Side-chain swaps in a helical minibinder against reactive intermediate/imine deaminase

How can a set of helices grip a surface made of loops? This site on reactive intermediate/imine deaminase mixes exposed backbone groups, scattered hydrophobic side chains and charges of both signs, and a binder must repay the cost of stripping water from whichever polar groups it covers. All structures and effects on binding described here come from computation, and none has been measured.

Target sequence: MKKIISTDNAPSAIGTYSQAILANDFLFISGQIPLDPEKMELVEGIDNQIRMVFKNIKEILKEANMSYSNIIKLTILLDNLENFEKVNEIMGQLFDKPYPARAAYEVAKLPKNSSIEIETIAYQGSE

Starting binder, 90 residues: GLAERAYGIANRLMFEDPEASTRLGYAYKQFRKVFRDAPELADRHFQILVLLYEADEERGLEAIAAIETGDPAEIRAVAAYLEERADELQ

In silico complex, binder last:
Amino acid sequence: MKKIISTDNAPSAIGTYSQAILANDFLFISGQIPLDPEKMELVEGIDNQIRMVFKNIKEILKEANMSYSNIIKLTILLDNLENFEKVNEIMGQLFDKPYPARAAYEVAKLPKNSSIEIETIAYQGSE
Amino acid sequence: GLAERAYGIANRLMFEDPEASTRLGYAYKQFRKVFRDAPELADRHFQILVLLYEADEERGLEAIAAIETGDPAEIRAVAAYLEERADELQ
Repeated sequence: MKKIISTDNAPSAIGTYSQAILANDFLFISGQIPLDPEKMELVEGIDNQIRMVFKNIKEILKEANMSYSNIIKLTILLDNLENFEKVNEIMGQLFDKPYPARAAYEVAKLPKNSSIEIETIAYQGSE
Repeated sequence: GLAERAYGIANRLMFEDPEASTRLGYAYKQFRKVFRDAPELADRHFQILVLLYEADEERGLEAIAAIETGDPAEIRAVAAYLEERADELQ
């Protein structure tokens, strides 16, 4: 079973992609950048950007009846790896153990000159 | 088609003109609100707006500015204008 997941409470998909796809209890969330979902504008400051990305992911998870505890994999794209420690700090505030599987690395450029983008895979069958 | 061409431009603008990308994204949110009972129209109006912006930046910016007023009557007027221009922009 394959289903489109979309919410107006996260930034709209304004390109050749879906906000998220639900397939056989797995939710694949497109990379989220730190846009305010109403203004479609980047929030300012790395702390705010990290928190906004996770907030956008949370809203998409909610549309699929999931929460952060359903996340099994995060891929964290940064314009500067010096910001990775801030990501660790904020994730420590937002996630309970066990933490999701994770990769992080530095990229040449992100959409709209954002400092962070996060791709997410979640699984509905978590117990 | 129309959607594929418009979304290709929109994706390119994310990297080449972030300010325009932001304003077009906001315009889409306004179309979603005004045409909430007909989301396919919101999508189509957005697609035409992107094509207008690419083809005639001055007119595209005028349309965007009118949408940014937030007035549903102005937003509907822009949508009607875009539909009149659709054949020329394809």

The binder's first two helices make most of the contacts with three target segments: Asp8 to Thr16, Pro37 to Glu41 and Lys109 to Lys112. Every swap is in the binder, and each design is built on and compared with the best design so far.

The first design, p.Thr22Val, alters a helix 2 threonine that lies against target Glu41 and hydrogen-bonds to target Lys112. It is predicted to destabilize the complex. Valine touches both residues but cannot form the bond, and binder Pro18 also loses its backbone bond to Lys112. Similar shape apparently does not make up for the hydroxyl.

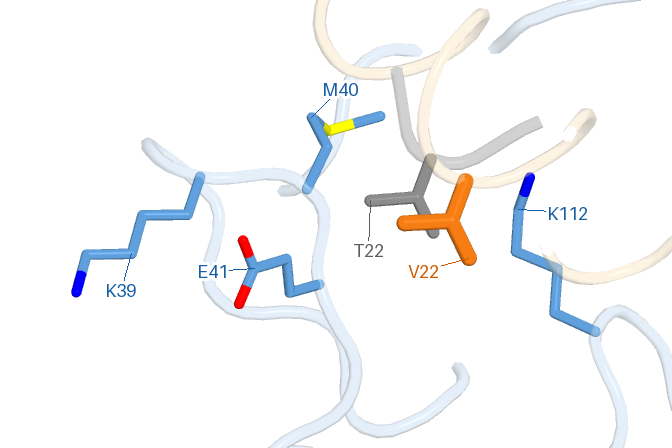
The p.Thr22Val swap near target Glu41 and Lys112, with the old side chain gray, the new one orange and target residues blue. Each close-up shows one of several predicted models, with close polar atoms joined by dashes; some don't hold up in repeat predictions, and the text doesn't count them.

In helix 1, p.Tyr7Phe removes the hydroxyl from a ring resting on target Ile14 and Gly15. This design comes out behind in the prediction. Phenylalanine keeps those contacts and adds target Thr16, so the contacts do not explain the loss.

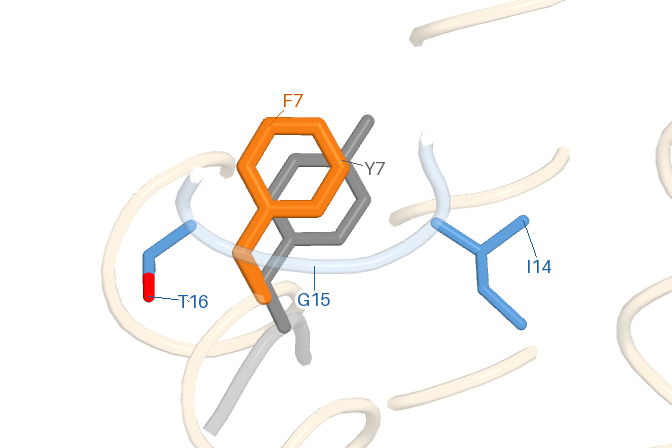
The p.Tyr7Phe swap beside target Ile14, Gly15 and Thr16.

The same chemical change in helix 2, p.Tyr26Phe, affects a ring lying against target Lys39. Predicted binding is essentially unchanged, and tyrosine stays. Phenylalanine makes the same contact, suggesting that this hydroxyl contributes little.

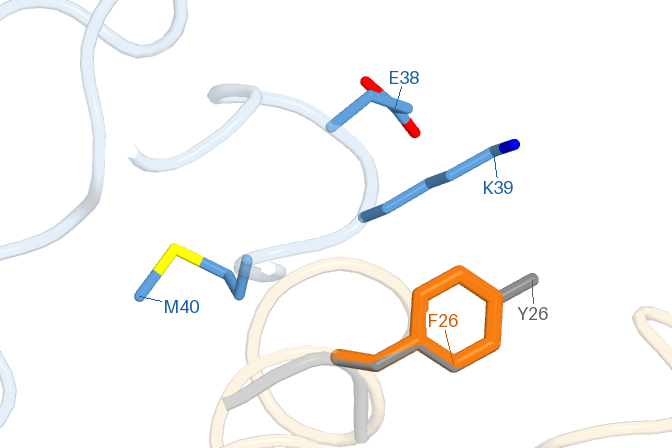
The p.Tyr26Phe swap with target Glu38, Lys39 and Met40.

With p.Asn11Asp, a helix 1 amide that hydrogen-bonds to target Thr16 becomes a carboxylate. The swap is predicted to stabilize the complex and is carried forward. Aspartate bonds to both the side chain and the backbone of Thr16 and touches target Gly15. Its charged oxygens probably suit a loop edge that offers hydrogen-bond donors.

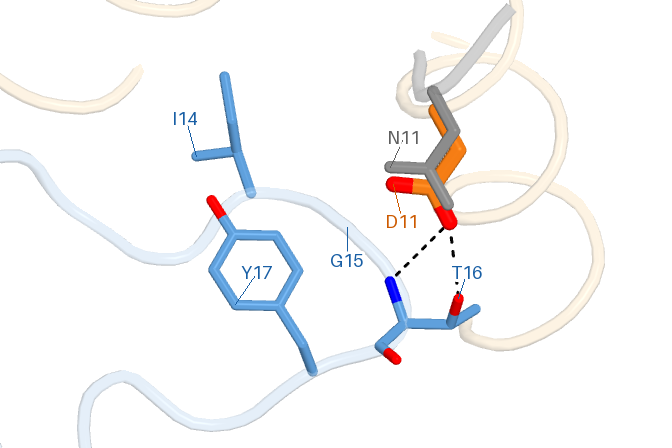
The p.Asn11Asp swap beside target Ile14 to Tyr17.

Next, p.Asp11Asn/p.Gln30Arg reverses that change at target Thr16 and replaces a helix 2 glutamine with no steady target contact. The result is expected to be a weaker binder. Asn11 only grazes target Ile14 and Gly15, and Arg30 only brushes target Glu38. Losing the Thr16 bonds is the likely cause, although the arginine's effect is not separated.

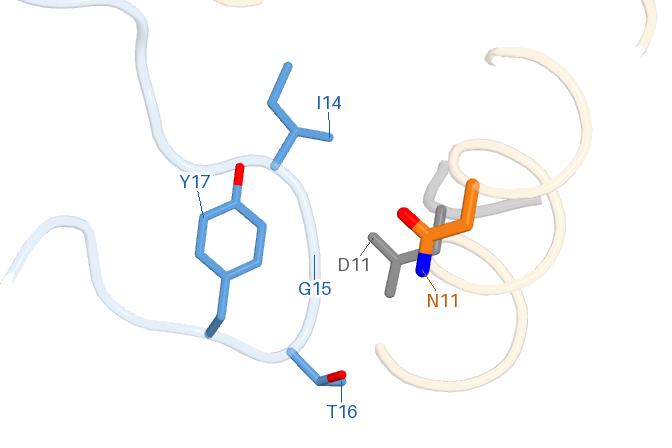
The p.Asp11Asn swap beside target Ile14 to Tyr17.

The design p.Tyr7Asn/p.Asp11Trp replaces both the ring covering target Ile14 to Thr16 and the carboxylate bonded to Thr16. It falls far behind in the prediction. Asn7 reaches Gly15 and Thr16 but not Ile14, while Trp11 finds no stable contact. Hydrophobic cover and hydrogen bonds disappear together, and either could be responsible.

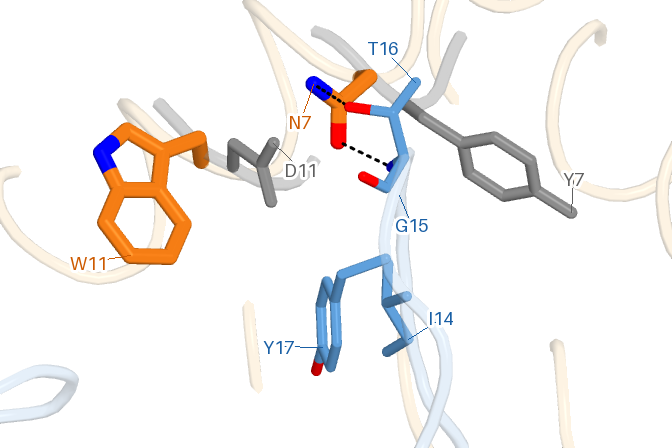
The p.Tyr7Asn/p.Asp11Trp swaps beside target Ile14 to Tyr17.

Binder Gly25, in helix 2, only skims target Ile14 and Met40, and p.Gly25Phe gives it a ring. The complex is predicted to be less stable. Phenylalanine contacts both residues and target Lys112, but binder Tyr7 loses Ile14 and binder Asp11 loses its backbone bond to target Thr16. The bulk seems to displace existing interactions.

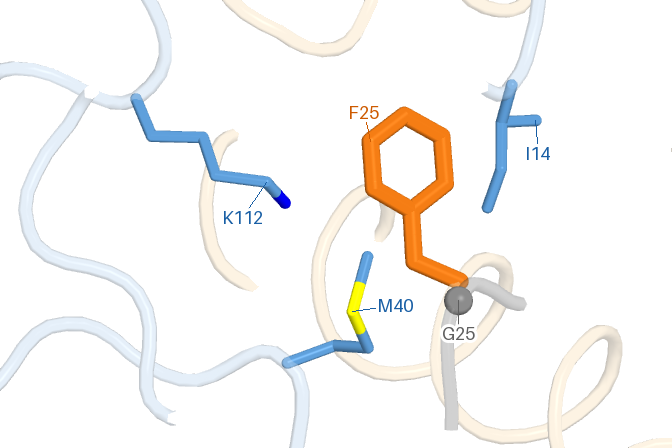
The p.Gly25Phe swap among target Ile14, Met40 and Lys112.

In p.Phe15Trp/p.Ser21Glu, the outgoing helix 1 phenylalanine touches target Lys109 and Pro111, with a backbone hydrogen bond to Lys109, and the helix 2 serine hydrogen-bonds to target Lys112. The pair comes out ahead in the prediction, and both swaps are kept. Trp15 lacks the backbone bond but extends to target Leu110, while Glu21 forms a salt bridge with Lys112 and touches target Ile14. Broader ring contact and charge pairing plausibly outweigh the losses, which include binder Met14's hold on Lys112.

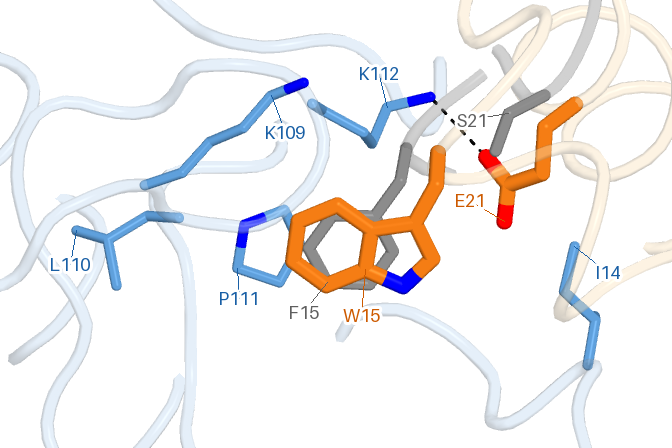
The p.Phe15Trp/p.Ser21Glu swaps with target Ile14 and Lys109 to Lys112.

The helix 1 pair p.Ala10Ser/p.Met14Val changes an alanine in marginal contact with target Ile14 and a methionine resting on target Pro111. This design is expected to be a stronger binder and becomes the best design so far. Ser10 hydrogen-bonds to the Ile14 backbone, and Val14 preserves the Pro111 contact. The added bond is an appealing explanation, but neither swap is tested alone.

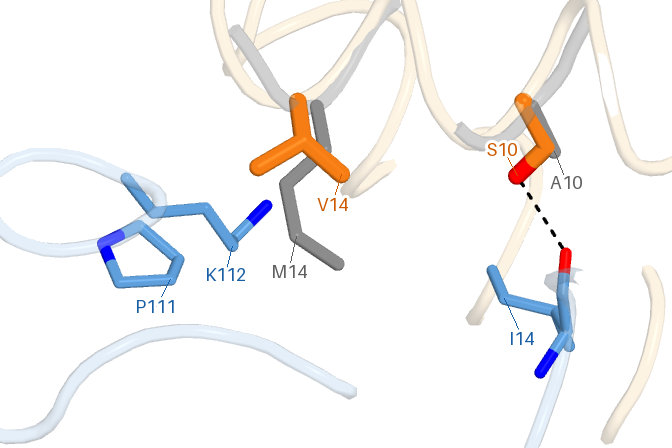
The p.Ala10Ser/p.Met14Val swaps with target Ile14, Pro111 and Lys112.

With p.Ser10Tyr/p.Tyr26Arg, the serine bonded to target Ile14 and the ring against target Lys39 are both replaced. The prediction is a large destabilization. Arg26 gains a bond to the Lys39 backbone and a salt bridge with target Glu41. Tyr10, however, merely leans on Ile14, and binder Asp11 loses its bonds to target Thr16, suggesting that the ring pushes this loop away.

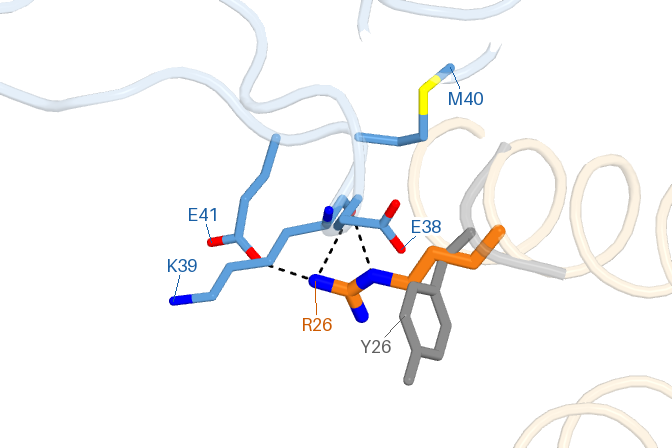
The p.Tyr26Arg swap with target Glu38 to Glu41.

The design p.Glu21Ser/p.Ile48Leu removes the salt bridge to target Lys112 and alters a helix 3 isoleucine with no lasting target contact. Weaker binding is predicted. Ser21 offers Lys112 a neutral hydrogen bond, Leu48 remains out of contact, and binder Tyr28 loses target Ile14. This supports a role for the charge pair, though an indirect effect of leucine is possible.

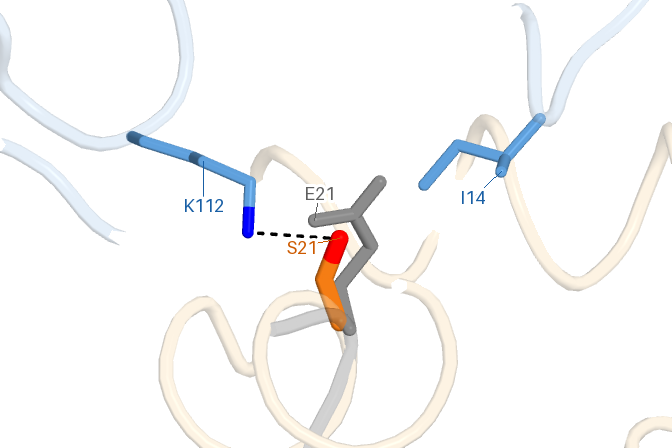
The p.Glu21Ser swap with target Ile14 and Lys112.

In p.Asp11Glu/p.Tyr26His, the carboxylate bonded to target Thr16 is lengthened and the ring against target Lys39 shrinks. The design comes out behind in the prediction. His26 still touches Lys39. Glu11 keeps the Thr16 backbone bond but not the side-chain one, and binder Ser10 loses its bond to target Ile14, hinting at a poorer fit along this loop.

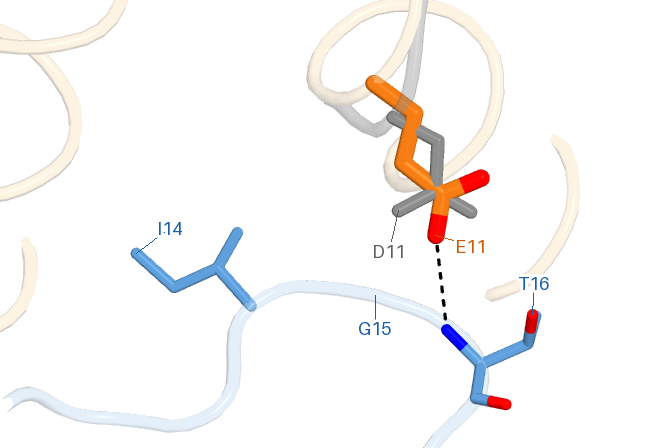
The p.Asp11Glu swap beside target Ile14, Gly15 and Thr16.

Taken alone, p.Asp11Glu lengthens the same Thr16-binding side chain while binder Tyr26 stays in place. It is predicted to destabilize the complex severely. Glutamate bonds to both the backbone and side chain of target Thr16, yet binder Ser10 again loses its bond to target Ile14. The extra methylene probably sets an unsuitable spacing between helix and loop. The contacts leave unclear why the version with histidine suffers less.

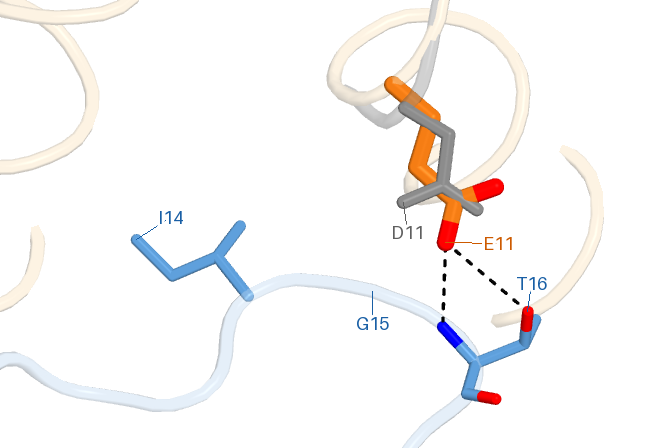
The p.Asp11Glu swap on its own, with target Ile14, Gly15 and Thr16.

The pair p.Trp15Asn/p.Lys29Leu replaces the ring spanning target Lys109 to Pro111 and a well-connected helix 2 lysine. That lysine hydrogen-bonds to target Ser12 and the backbones of target Asp8, Ala10 and Pro37, and touches target Met40. A much weaker binder is expected. The model cannot place it reliably, so new contacts are unknown. Leucine cannot donate those bonds and asparagine offers little nonpolar surface, so either swap could be costly.

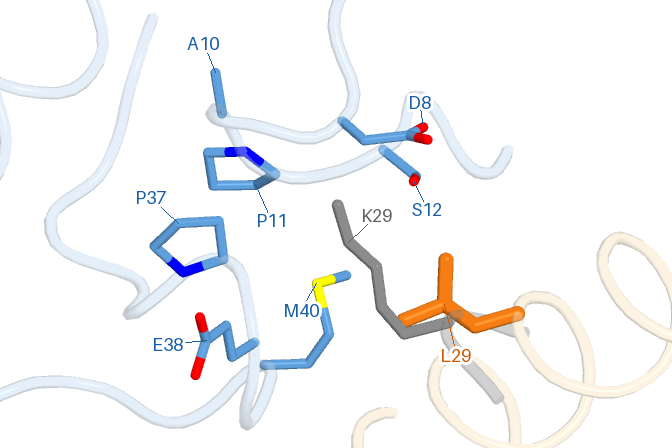
The p.Lys29Leu swap among target Asp8, Ala10, Ser12, Pro37 and Met40.

The design p.Tyr7Thr/p.Gly25Trp takes the ring off target Ile14 to Thr16 and enlarges the glycine near target Ile14 and Met40. It lands far behind in the prediction, and its position on the target is uncertain. Crowding at binder position 25 would agree with the phenylalanine result, but losing Tyr7 may also contribute.

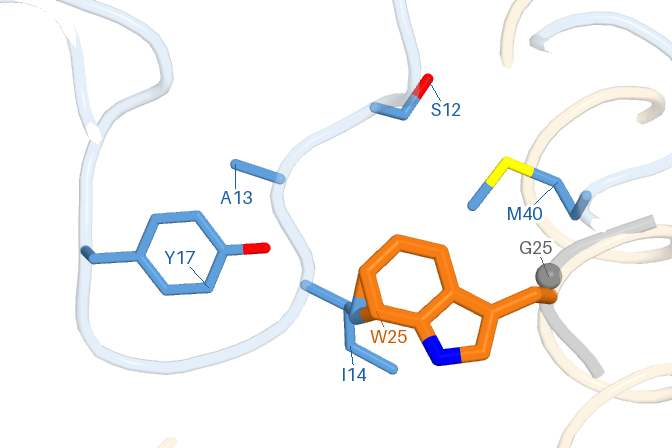
The p.Gly25Trp swap near target Ser12, Ile14, Tyr17 and Met40.

With p.Ser10Phe/p.Tyr26His, the changes fall on the serine bonded to the target Ile14 backbone and the tyrosine against target Lys39. Predicted stability drops sharply. His26 retains its contact and Phe10 touches Ile14, but the serine's bond is gone, as are binder Asp11's bonds to target Thr16. The pattern resembles that with Tyr10 and suggests too little room for a ring.

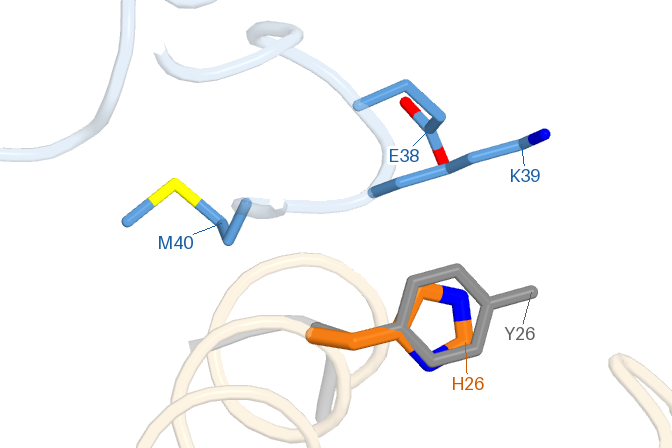
The p.Tyr26His swap with target Glu38, Lys39 and Met40.

In helix 2, p.Pro18Gln/p.Thr22Tyr replaces a proline whose backbone bonds to target Lys112 and a threonine that bonds to the same lysine and touches target Glu41. This is expected to be a far weaker binder. Both new residues touch Lys112 without hydrogen-bonding to it, and binder Glu21 loses its salt bridge. Simple contact seems a poor substitute for polar partners around this lysine.

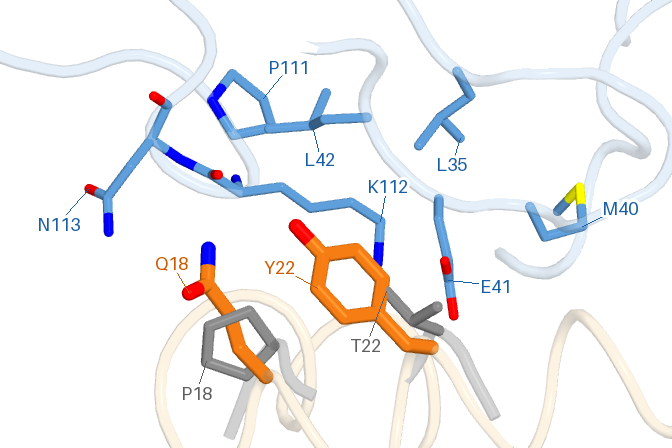
The p.Pro18Gln/p.Thr22Tyr swaps near target Met40, Glu41, Pro111 and Lys112.

On its own, p.Ser10Phe replaces the hydroxyl bonded to the target Ile14 backbone with a ring. The swap is predicted to destabilize the complex greatly. Phe10 touches Ile14, but binder Tyr7 loses target Thr16, and binder Asp11 loses target Gly15 and its Thr16 backbone bond. This swap therefore suffices for a large loss, probably by wedging helix and loop apart.

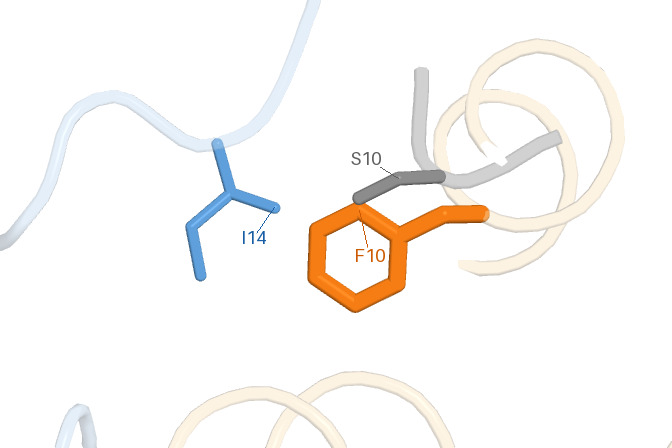
The p.Ser10Phe swap beside target Ile14.

The best design overall is p.Ala10Ser/p.Asn11Asp/p.Met14Val/p.Phe15Trp/p.Ser21Glu. It comes out far ahead of the starting binder in the prediction, with a confidently modelled interface.

Final binder: GLAERAYGISDRLVWEDPEAETRLGYAYKQFRKVFRDAPELADRHFQILVLLYEADEERGLEAIAAIETGDPAEIRAVAAYLEERADELQ

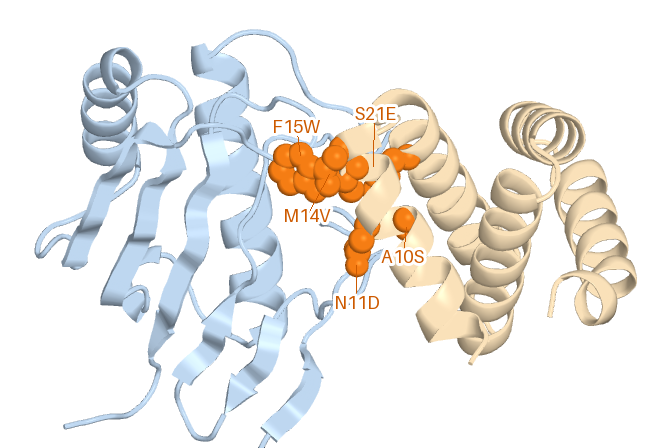
The whole final complex, with the target pale blue, the binder pale orange and side chains that differ from the start as orange spheres.

Along target Ile14 to Thr16, the predictions favor short polar side chains at a close spacing: aspartate at binder position 11 and serine at position 10, the latter introduced together with Val14. Binder Tyr7 covers this stretch and is preferred to phenylalanine, while binder Tyr28 and Phe46 also surround Ile14.

At target Lys112, the predictions favor polar partners, supplied by the binder's Glu21 carboxylate, Thr22 hydroxyl and Pro18 backbone. Binder Trp15 and Val14 provide nonpolar surface nearby, at target Pro111. Binder Lys29 links the other two loops through hydrogen bonds, though it is never changed alone, and the salt bridges from binder Arg32 and Lys33 to target Asp8 and Glu38 remain untested. Binder position 26 accepts tyrosine or phenylalanine about equally.

The predictions disfavor rings at binder positions 10 and 25, a longer acid at position 11, and loss of the hydroxyl at position 7 or 22. On these loops, they favor preserving the modelled hydrogen bonds over adding bulk that displaces them.